Edits to a minibinder against peptide deformylase

The target is peptide deformylase from a Planctomycetota bacterium.

Target sequence: MEIRHYPDPVLRQSTEAVAAFDQALANLAAEMLRTMRAAEGLGLAAPQIGVSRRIAIVASSDKPGQETVLVNPELVAASGWEDQSEEGCLSFPGVYIRIGRFTSVRVRHQDLQGQTREMEAQGILARAVQHELDHLDGRLLVDRMSPVQRLAQRRRLRDLESRFDRRTAAV

Starting binder: GIRVVESEDGWKAALRDVDAFKEIVRENGLEPGKSLVLADREGKSVLLSLELDEDGKLTPSVIRLDREERREKLREAAEQAEAEQ

A model of the two together, with the target as the first chain:
Amino acid sequence: MEIRHYPDPVLRQSTEAVAAFDQALANLAAEMLRTMRAAEGLGLAAPQIGVSRRIAIVASSDKPGQETVLVNPELVAASGWEDQSEEGCLSFPGVYIRIGRFTSVRVRHQDLQGQTREMEAQGILARAVQHELDHLDGRLLVDRMSPVQRLAQRRRLRDLESRFDRRTAAV
Amino acid sequence: GIRVVESEDGWKAALRDVDAFKEIVRENGLEPGKSLVLADREGKSVLLSLELDEDGKLTPSVIRLDREERREKLREAAEQAEAEQ
């Protein structure tokens, strides 16, 4: 599957909660995992492949093959903060900005069989979780930019917009 | 004691957005070592806390509460306030 780039409207759609834990869900998760790995990402949300469902995958850079599928995730605790780390997004190639995030989060979610699980994440993994939860709520990297950051990124953002316009103009 | 502040959407924002957390702390005057409960009219709530770590850096904490957990935290805070008199 191709990763959808800003400003594709699918990235802004409200995600539907997953109600059925069936083969279609398993197939979606498998496709998301292949897509994330091929792009060497630390996270992917279903809207990024054109699917408005409340499912995401996160990975630690230290533990390849140990990705976590988060179905219907919600934060239940968060603590600490830092704003010195740069954050990128597979839907915004070439864009990196410093974004303040909690340094520790606890996530309640379901697995692919619908069982409730909790995950605790720290540091980079916590940042990845918060990034993917933004996607599931239709919130994007561009929404986190300060006015100064937006000005600094303006050419990259316009390039992405132009690429999208050219793709949609062929229809 | 712990103050309870009604907020229709603040409890969600505090969990998902560090900047929203900081604004809520500022608007409500939450001091290091103190806690605040943000709750909507349906009783969905979060406990917000600030602690200073050993480097003097503020350590925010946001924890989602159900009604029983909120009641317990408020009871504990009231008992601590009485003990300190």

All structures and outcomes here came from computation and remain unverified predictions.

Mutant 1. Against the starting design, which was the first parent, L15V, V18A and S61A were predicted to leave a far poorer binder. No reliable pose emerged. In the parent, Leu15 in helix 1 lay against the target's Leu75 and Ala77, and Val18 in helix 2 nestled against the target's Trp81, Gly100, Arg101 and Phe102. Ser61 in strand 4 only grazed the target. Shortening both hydrophobic residues probably cost packing, though the edits were not tested separately.

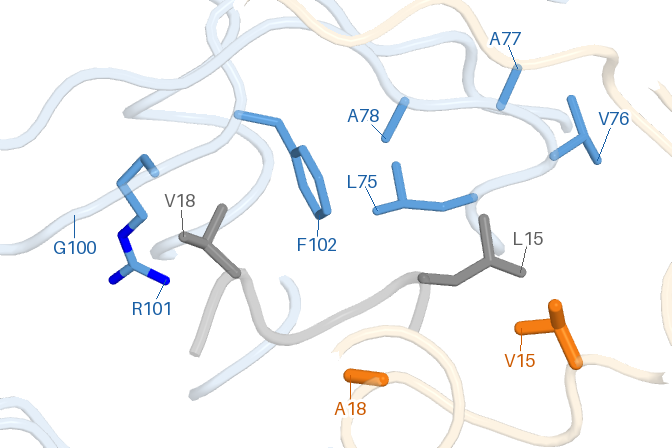
V18A and L15V laid onto the parent's pose near the target's Leu75, Ala77 and Phe102, with old side chains gray, new ones orange and target residues blue. Each close-up shows one of several predicted models, with close polar atoms joined by dashes; the description keeps to bonds found in a majority of the models.

Mutant 2. Carrying A14L, L15P, D17W and I63F, the modelled complex appeared far less stable than the parent's. It had no dependable binding mode. Binder residues Ala14 and Ile63 had been marginal contacts, but Asp17, in the loop after helix 1, had formed a salt bridge with the target's Arg144. Tryptophan cannot supply that charge, and proline tends to disrupt helices, so there were several plausible culprits.

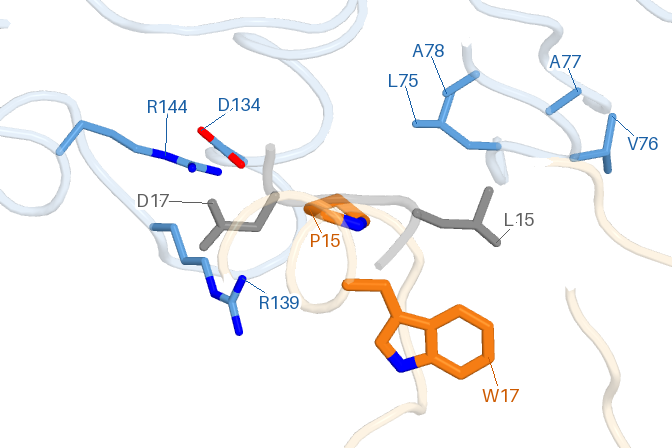
L15P and D17W laid onto the parent's pose, with the target's Leu75, Ala77 and Arg144.

Mutant 3. Once R64Q was made, the predicted interaction with the target was preserved at about the parent's level. Arg64, in binder strand 4, had a salt bridge to the target's Glu74. Glutamine gave that up but kept both the backbone hydrogen bond and the packing with the target's Val76, which suggested that the charge was dispensable. The edit was not kept.

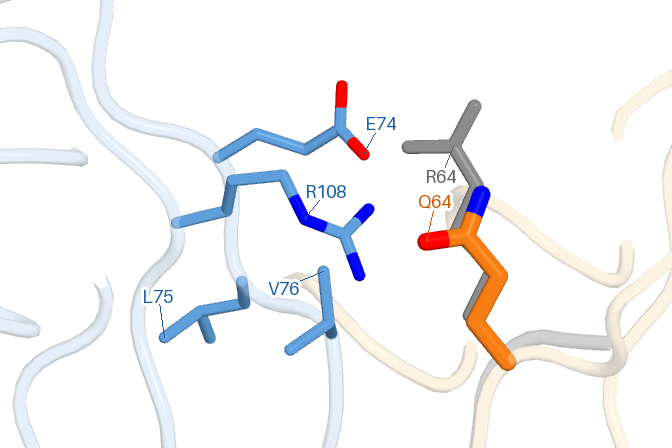
R64Q beside the target's Glu74 and Val76.

Mutant 4. The model said L15Q weakened the interface with the target. Where the binder's leucine had rested on the target's Leu75 and Ala77, glutamine only brushed Leu75, Val76, Ala78 and Phe102. A polar amide was probably a poor substitute on this nonpolar patch, and the parent stayed.

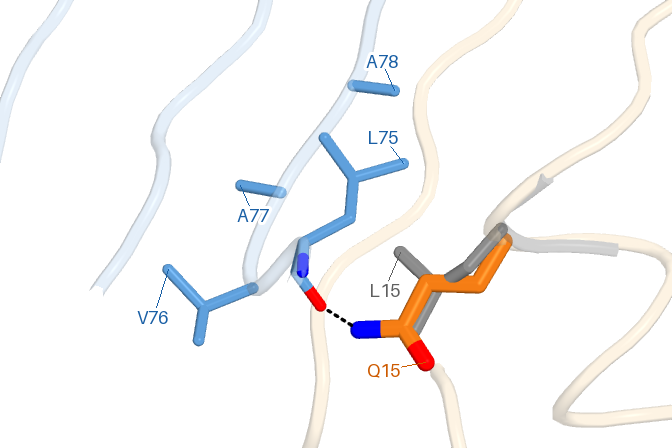
L15Q facing the target's Leu75 through Ala78.

Mutant 5. According to the prediction, R16E, K22Q and R64E made the binder much worse at holding the target. The model could not place it with confidence. The binder's Arg16, in helix 1, had paired with the target's Asp137, and its Lys22, in helix 2, had leaned on the target's Trp81. Both glutamates, at 16 and 64, put negative charge where arginine had met an acidic target residue, so repulsion was a reasonable suspect.

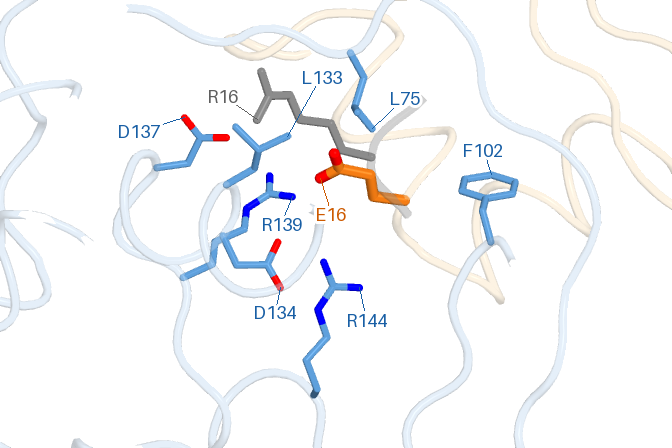
R16E laid onto the parent's pose near the target's Asp134, Asp137 and Arg139.

Mutant 6. Against the parent, R64F was predicted to leave a much poorer binder. The pose became uncertain. Losing the salt bridge to the target's Glu74 could hardly be the whole reason, since glutamine had lost it harmlessly. More likely, a rigid aromatic ring fitted badly beside the target's Val76, where long, flexible polar side chains had been accommodated.

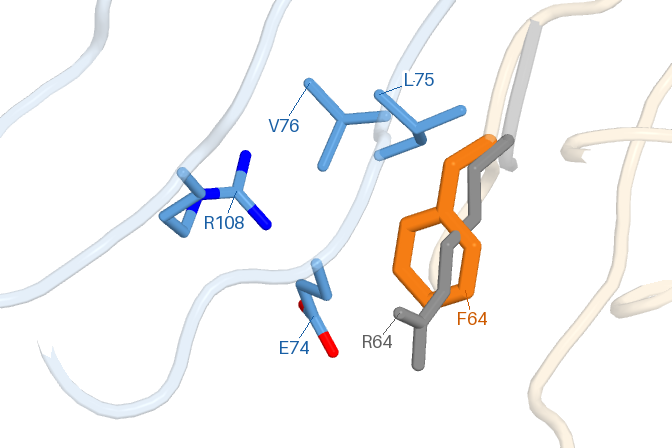
R64F with the target's Glu74, Leu75 and Val76.

Mutant 7. Carrying I63S, the modelled complex appeared about as stable as the parent's. Ile63, in binder strand 4, had only skimmed the target's Val76 and Ala77. Serine settled against Ala77, and the binder's Val62 gained packing on the target's Ala78, but neither brought a net benefit. The position evidently did not need a large hydrophobic group. The edit was not carried forward.

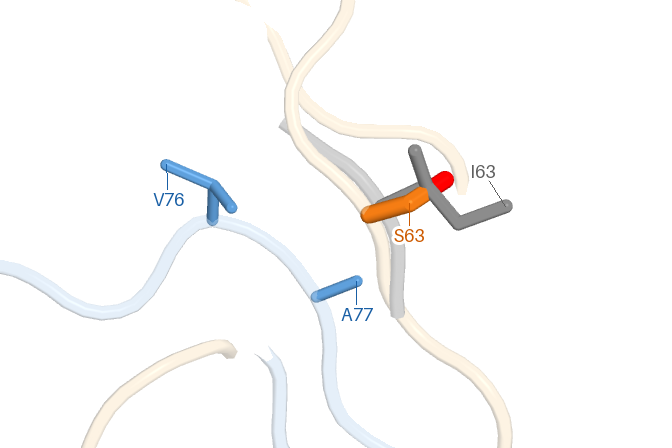
I63S next to the target's Val76 and Ala77.

Mutant 8. Once R16N was made, the predicted interaction with the target was strengthened. The binder lost its salt bridge to the target's Asp137, and asparagine made only glancing contact with the target's Leu75, Asp134, Arg139 and Arg144. Those contacts did not explain the gain, although removing a positive charge near the target's arginines may have helped. This mutant became the parent.

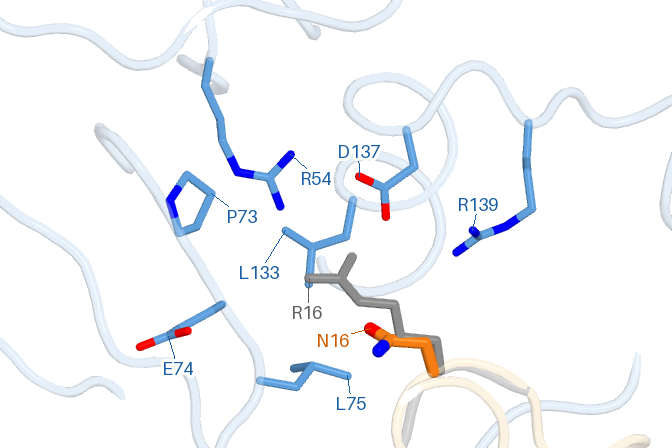
R16N among the target's Leu75, Asp137 and Arg139.

Mutant 9. The model said D17E, V18T, F21W and R64N severely weakened the interface with the target. It found no convincing pose. In the binder, glutamate lengthened the acid that paired with the target's Arg144, threonine put a hydroxyl into the Val18 contact, and asparagine shortened the side chain by the target's Val76. Tryptophan enlarged Phe21, a helix 2 residue resting on the target's Phe102. Even these fairly conservative edits were not tolerated together.

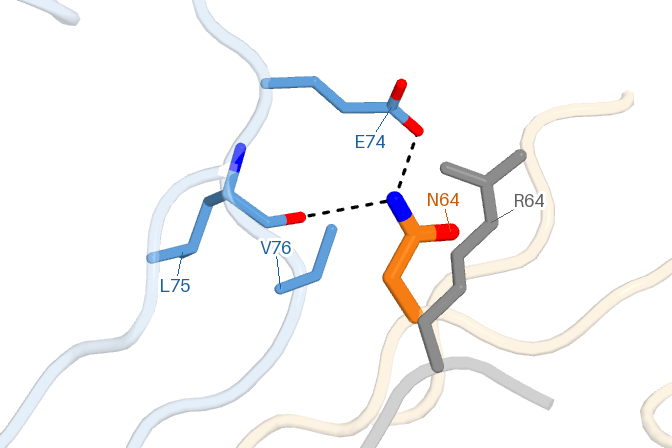
R64N near the target's Glu74, Leu75 and Val76.

Mutant 10. According to the prediction, L15V, V18A, V62E and I63E made the binder far worse at holding the target. No trustworthy complex resulted. The edits at 15 and 18 repeated those of mutant 1, with Leu15 now also covering the target's Val76 in the parent. The binder's Val62 had hydrogen-bonded backbone to backbone with the target's Ala78 and packed against its Phe102. A carboxylate there would probably be costly to bury, but its share of the damage was unknown.

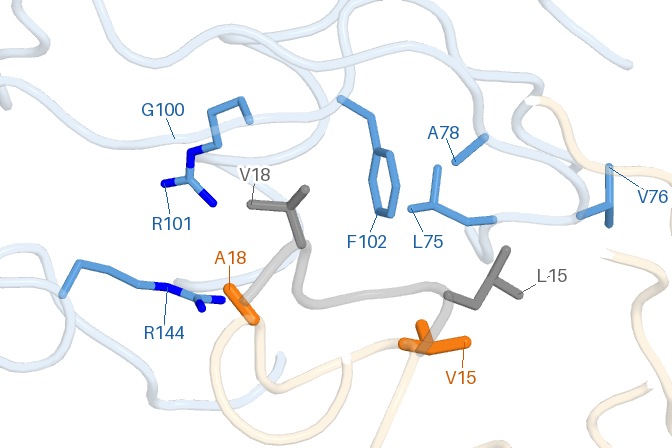
L15V and V18A laid onto the parent's pose, with the target's Leu75, Val76 and Phe102.

Mutant 11. Against the parent, K22Q, D40N, T59N and I63M were predicted to leave a better binder. In strand 4, Asn59 hydrogen-bonded to the backbone of the target's Gly80, which threonine had scarcely reached, and Met63 packed against the target's Ala77. The binder's Ser61 and Val62 also settled onto the target's Ser79 and Ala78, respectively. Gln22 kept the contact with the target's Trp81, while position 40, in strand 2, remained without steady contact. A closer fit between the strands may have helped, though no single edit could be credited. All four passed into the new parent.

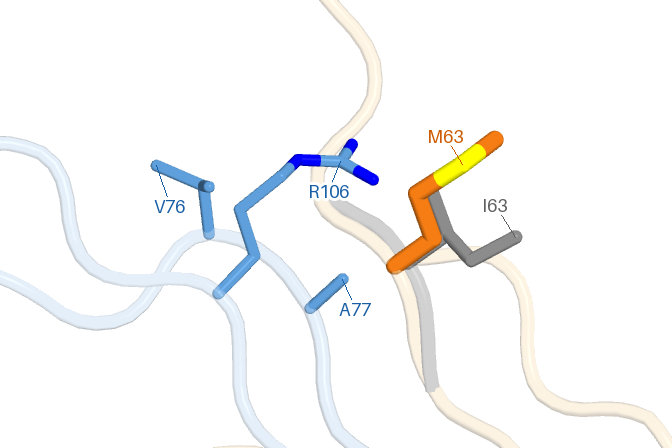
I63M with the target's Val76, Ala77 and Arg106.

Mutant 12. Carrying L15Y, the modelled complex appeared much less stable than the parent's. The binder's leucine had spanned the target's Leu75, Val76 and Ala77, whereas tyrosine retained only Leu75. Taken with the glutamine result, this suggested a site that suits a nonpolar side chain of leucine's particular size and shape.

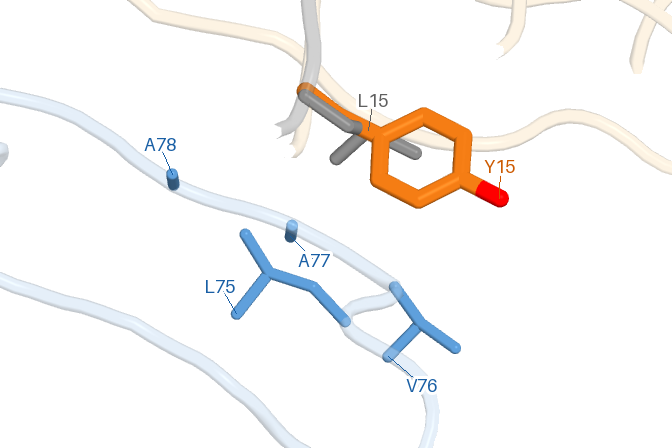
L15Y against the target's Leu75 through Ala78.

Mutant 13. Once F21I was made, the predicted interaction with the target was badly undermined. Isoleucine still touched the target's Phe102, but the binder's Leu15 came off the target's Val76 and Ala77, and its Val18 came off the target's Gly100. The shorter, beta-branched side chain may have shifted how the binder's helices sat, spreading the damage beyond the edited site.

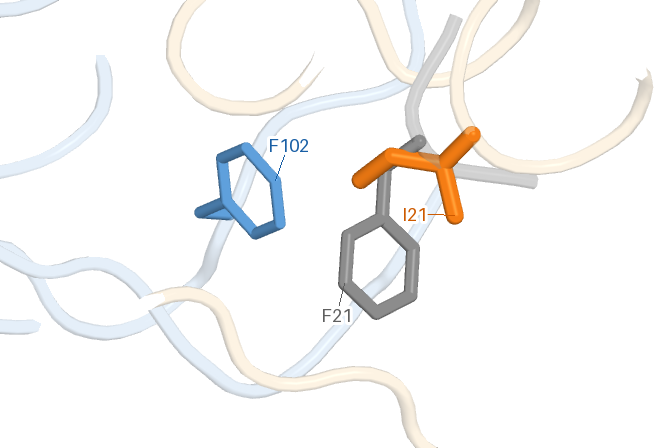
F21I beside the target's Phe102.

Mutant 14. The model said S61E greatly weakened the interface with the target. The binder no longer docked in a credible way. Its small Ser61 had sat against the target's Ser79, between the backbone hydrogen bonds made by its own Pro60 and Val62. A longer, charged side chain may have disturbed that close pairing of strands.

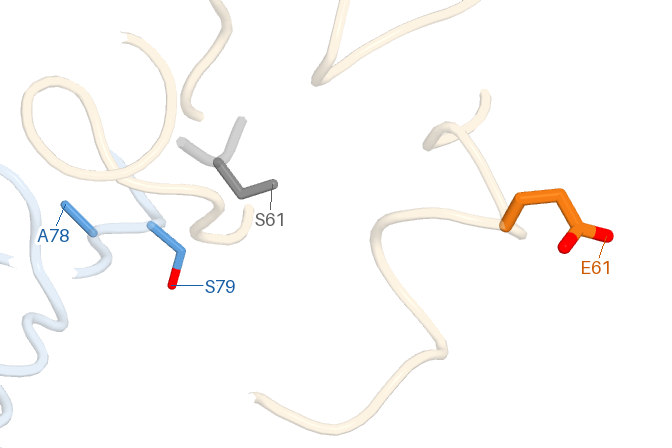
S61E laid onto the parent's pose by the target's Ala78 and Ser79.

Mutant 15. According to the prediction, L15F, N16T, N59R and S61I made the binder much worse at holding the target. The binder's Phe15 covered the target's Leu75 through Ala78, and Thr16 kept a hydrogen bond that the backbone of Asn16 had by then formed with the target's Arg144. Arg59 bonded to the target's Ser79 instead of Gly80, while Ile61 made only faint contact. Meanwhile, the binder's Val18 and Phe21 both left the target's Phe102, and Val18 also left Gly100. Wider coverage at position 15 apparently could not make up for those losses.

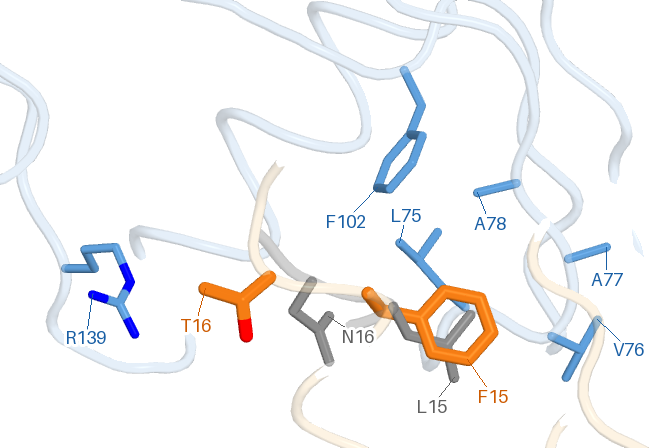
L15F and N16T with the target's Leu75 through Ala78, Phe102 and Arg139.

Mutant 16. Against the parent, F21M, S45A and L58P were predicted to leave a better binder. Met21 stayed on the target's Phe102, while binder positions 45 (strand 3) and 58 (strand 4) had no lasting target contact before or after. The binder's Val62 and Met63 actually lost their packing on the target's Ala78 and Ala77, so the contacts did not account for the gain. Unbranched, flexible methionine may have fitted where isoleucine had not, or the other edits may have acted through the fold. All three went into the new parent.

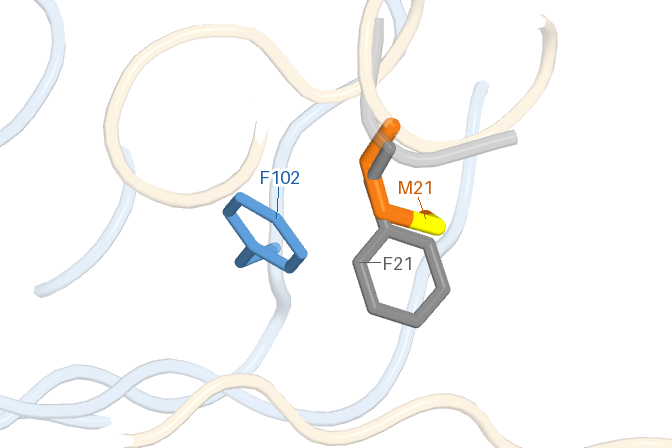
F21M beside the target's Phe102.

Mutant 17. Carrying Q22H, P60L and R64G, the modelled complex appeared far less stable than the parent's. Its pose could not be pinned down. The binder's Pro60 had packed on the target's Gly80 and shared a backbone hydrogen bond with it, while Arg64 held the other end of the strand pairing. Replacing proline and introducing glycine could have loosened both ends. The effect of histidine by the target's Trp81 could not be separated out.

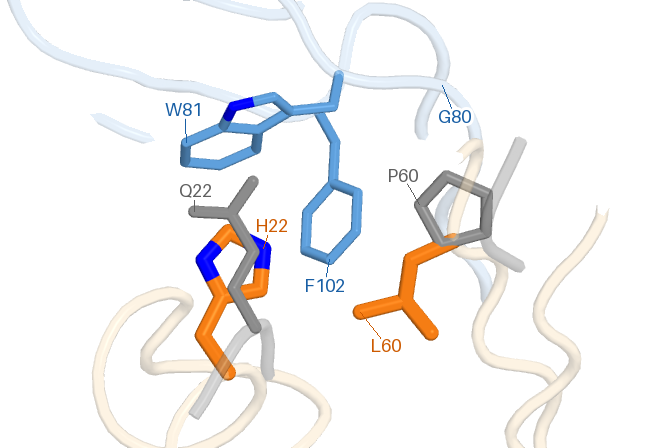
P60L and Q22H near the target's Gly80, Trp81 and Phe102.

Mutant 18. Once L15K, M21F and Q22A were made, the predicted interaction with the target was sharply undermined. The binder's Lys15 traded nonpolar packing for a salt bridge to the target's Glu74 and a hydrogen bond to the backbone of its Leu75. Ala22 lost hold of the target's Trp81, and Asn59 lost its bond to the target's Gly80. Phe21 still met the target's Phe102, and the binder's Val62 and Met63 regained their packing. The new contacts seemingly did not repay what was lost, and the parent stayed.

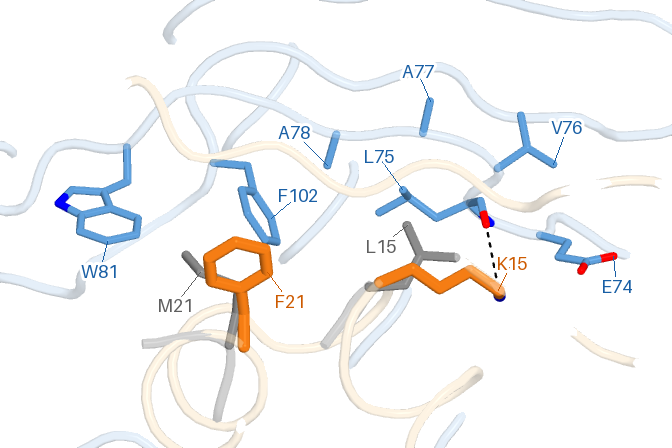
L15K and M21F with the target's Glu74, Leu75, Trp81 and Phe102.

The best design overall was mutant 16, carrying R16N, F21M, K22Q, D40N, S45A, L58P, T59N and I63M. It was predicted to be a far better binder than the starting design, with a confidently modelled interface.

Final binder: GIRVVESEDGWKAALNDVDAMQEIVRENGLEPGKSLVLANREGKAVLLSLELDEDGKPNPSVMRLDREERREKLREAAEQAEAEQ

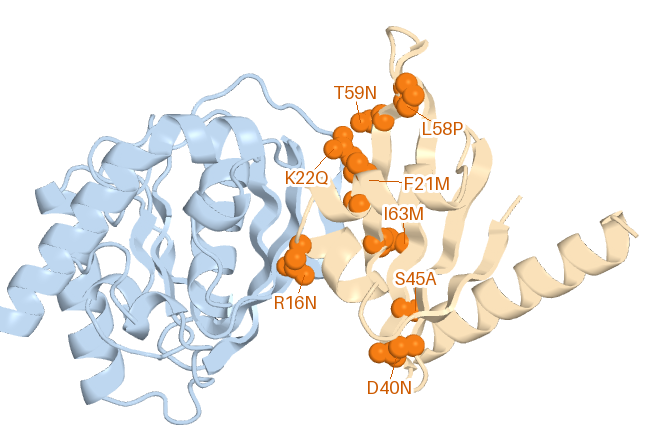
The final complex, with the target pale blue, the binder pale orange and side chains that differ from the start as orange spheres.

For this target, the predictions favored a binder strand running along the target's Val76 to Gly80, with backbone hydrogen bonds from binder positions 60, 62 and 64. The favored strand had asparagine at 59 reaching the target's Gly80, proline at 60, a small serine at 61 and valine at 62 against the target's Phe102. Position 64 took a long polar side chain, either arginine or glutamine, and position 63 accepted isoleucine, serine or methionine.

From the binder's helices, the predictions favored leucine at 15 on the target's Leu75 to Ala77, with valine at 18 and methionine or phenylalanine at 21 around the target's Phe102. Neutral asparagine was preferred to arginine at 16. The best design also had aspartate at 17 paired with the target's Arg144 and glutamine at 22 on the target's Trp81, although positions 17, 18, 22, 59, 60 and 62 were only ever edited alongside others.

The clearest things to avoid, judging from predictions for single edits, were glutamine or tyrosine at 15, isoleucine at 21, glutamate at 61 and phenylalanine at 64. Overall, the model appeared to value well-fitted nonpolar packing and an undisturbed strand pairing above the salt bridges to the target's Glu74 and Asp137.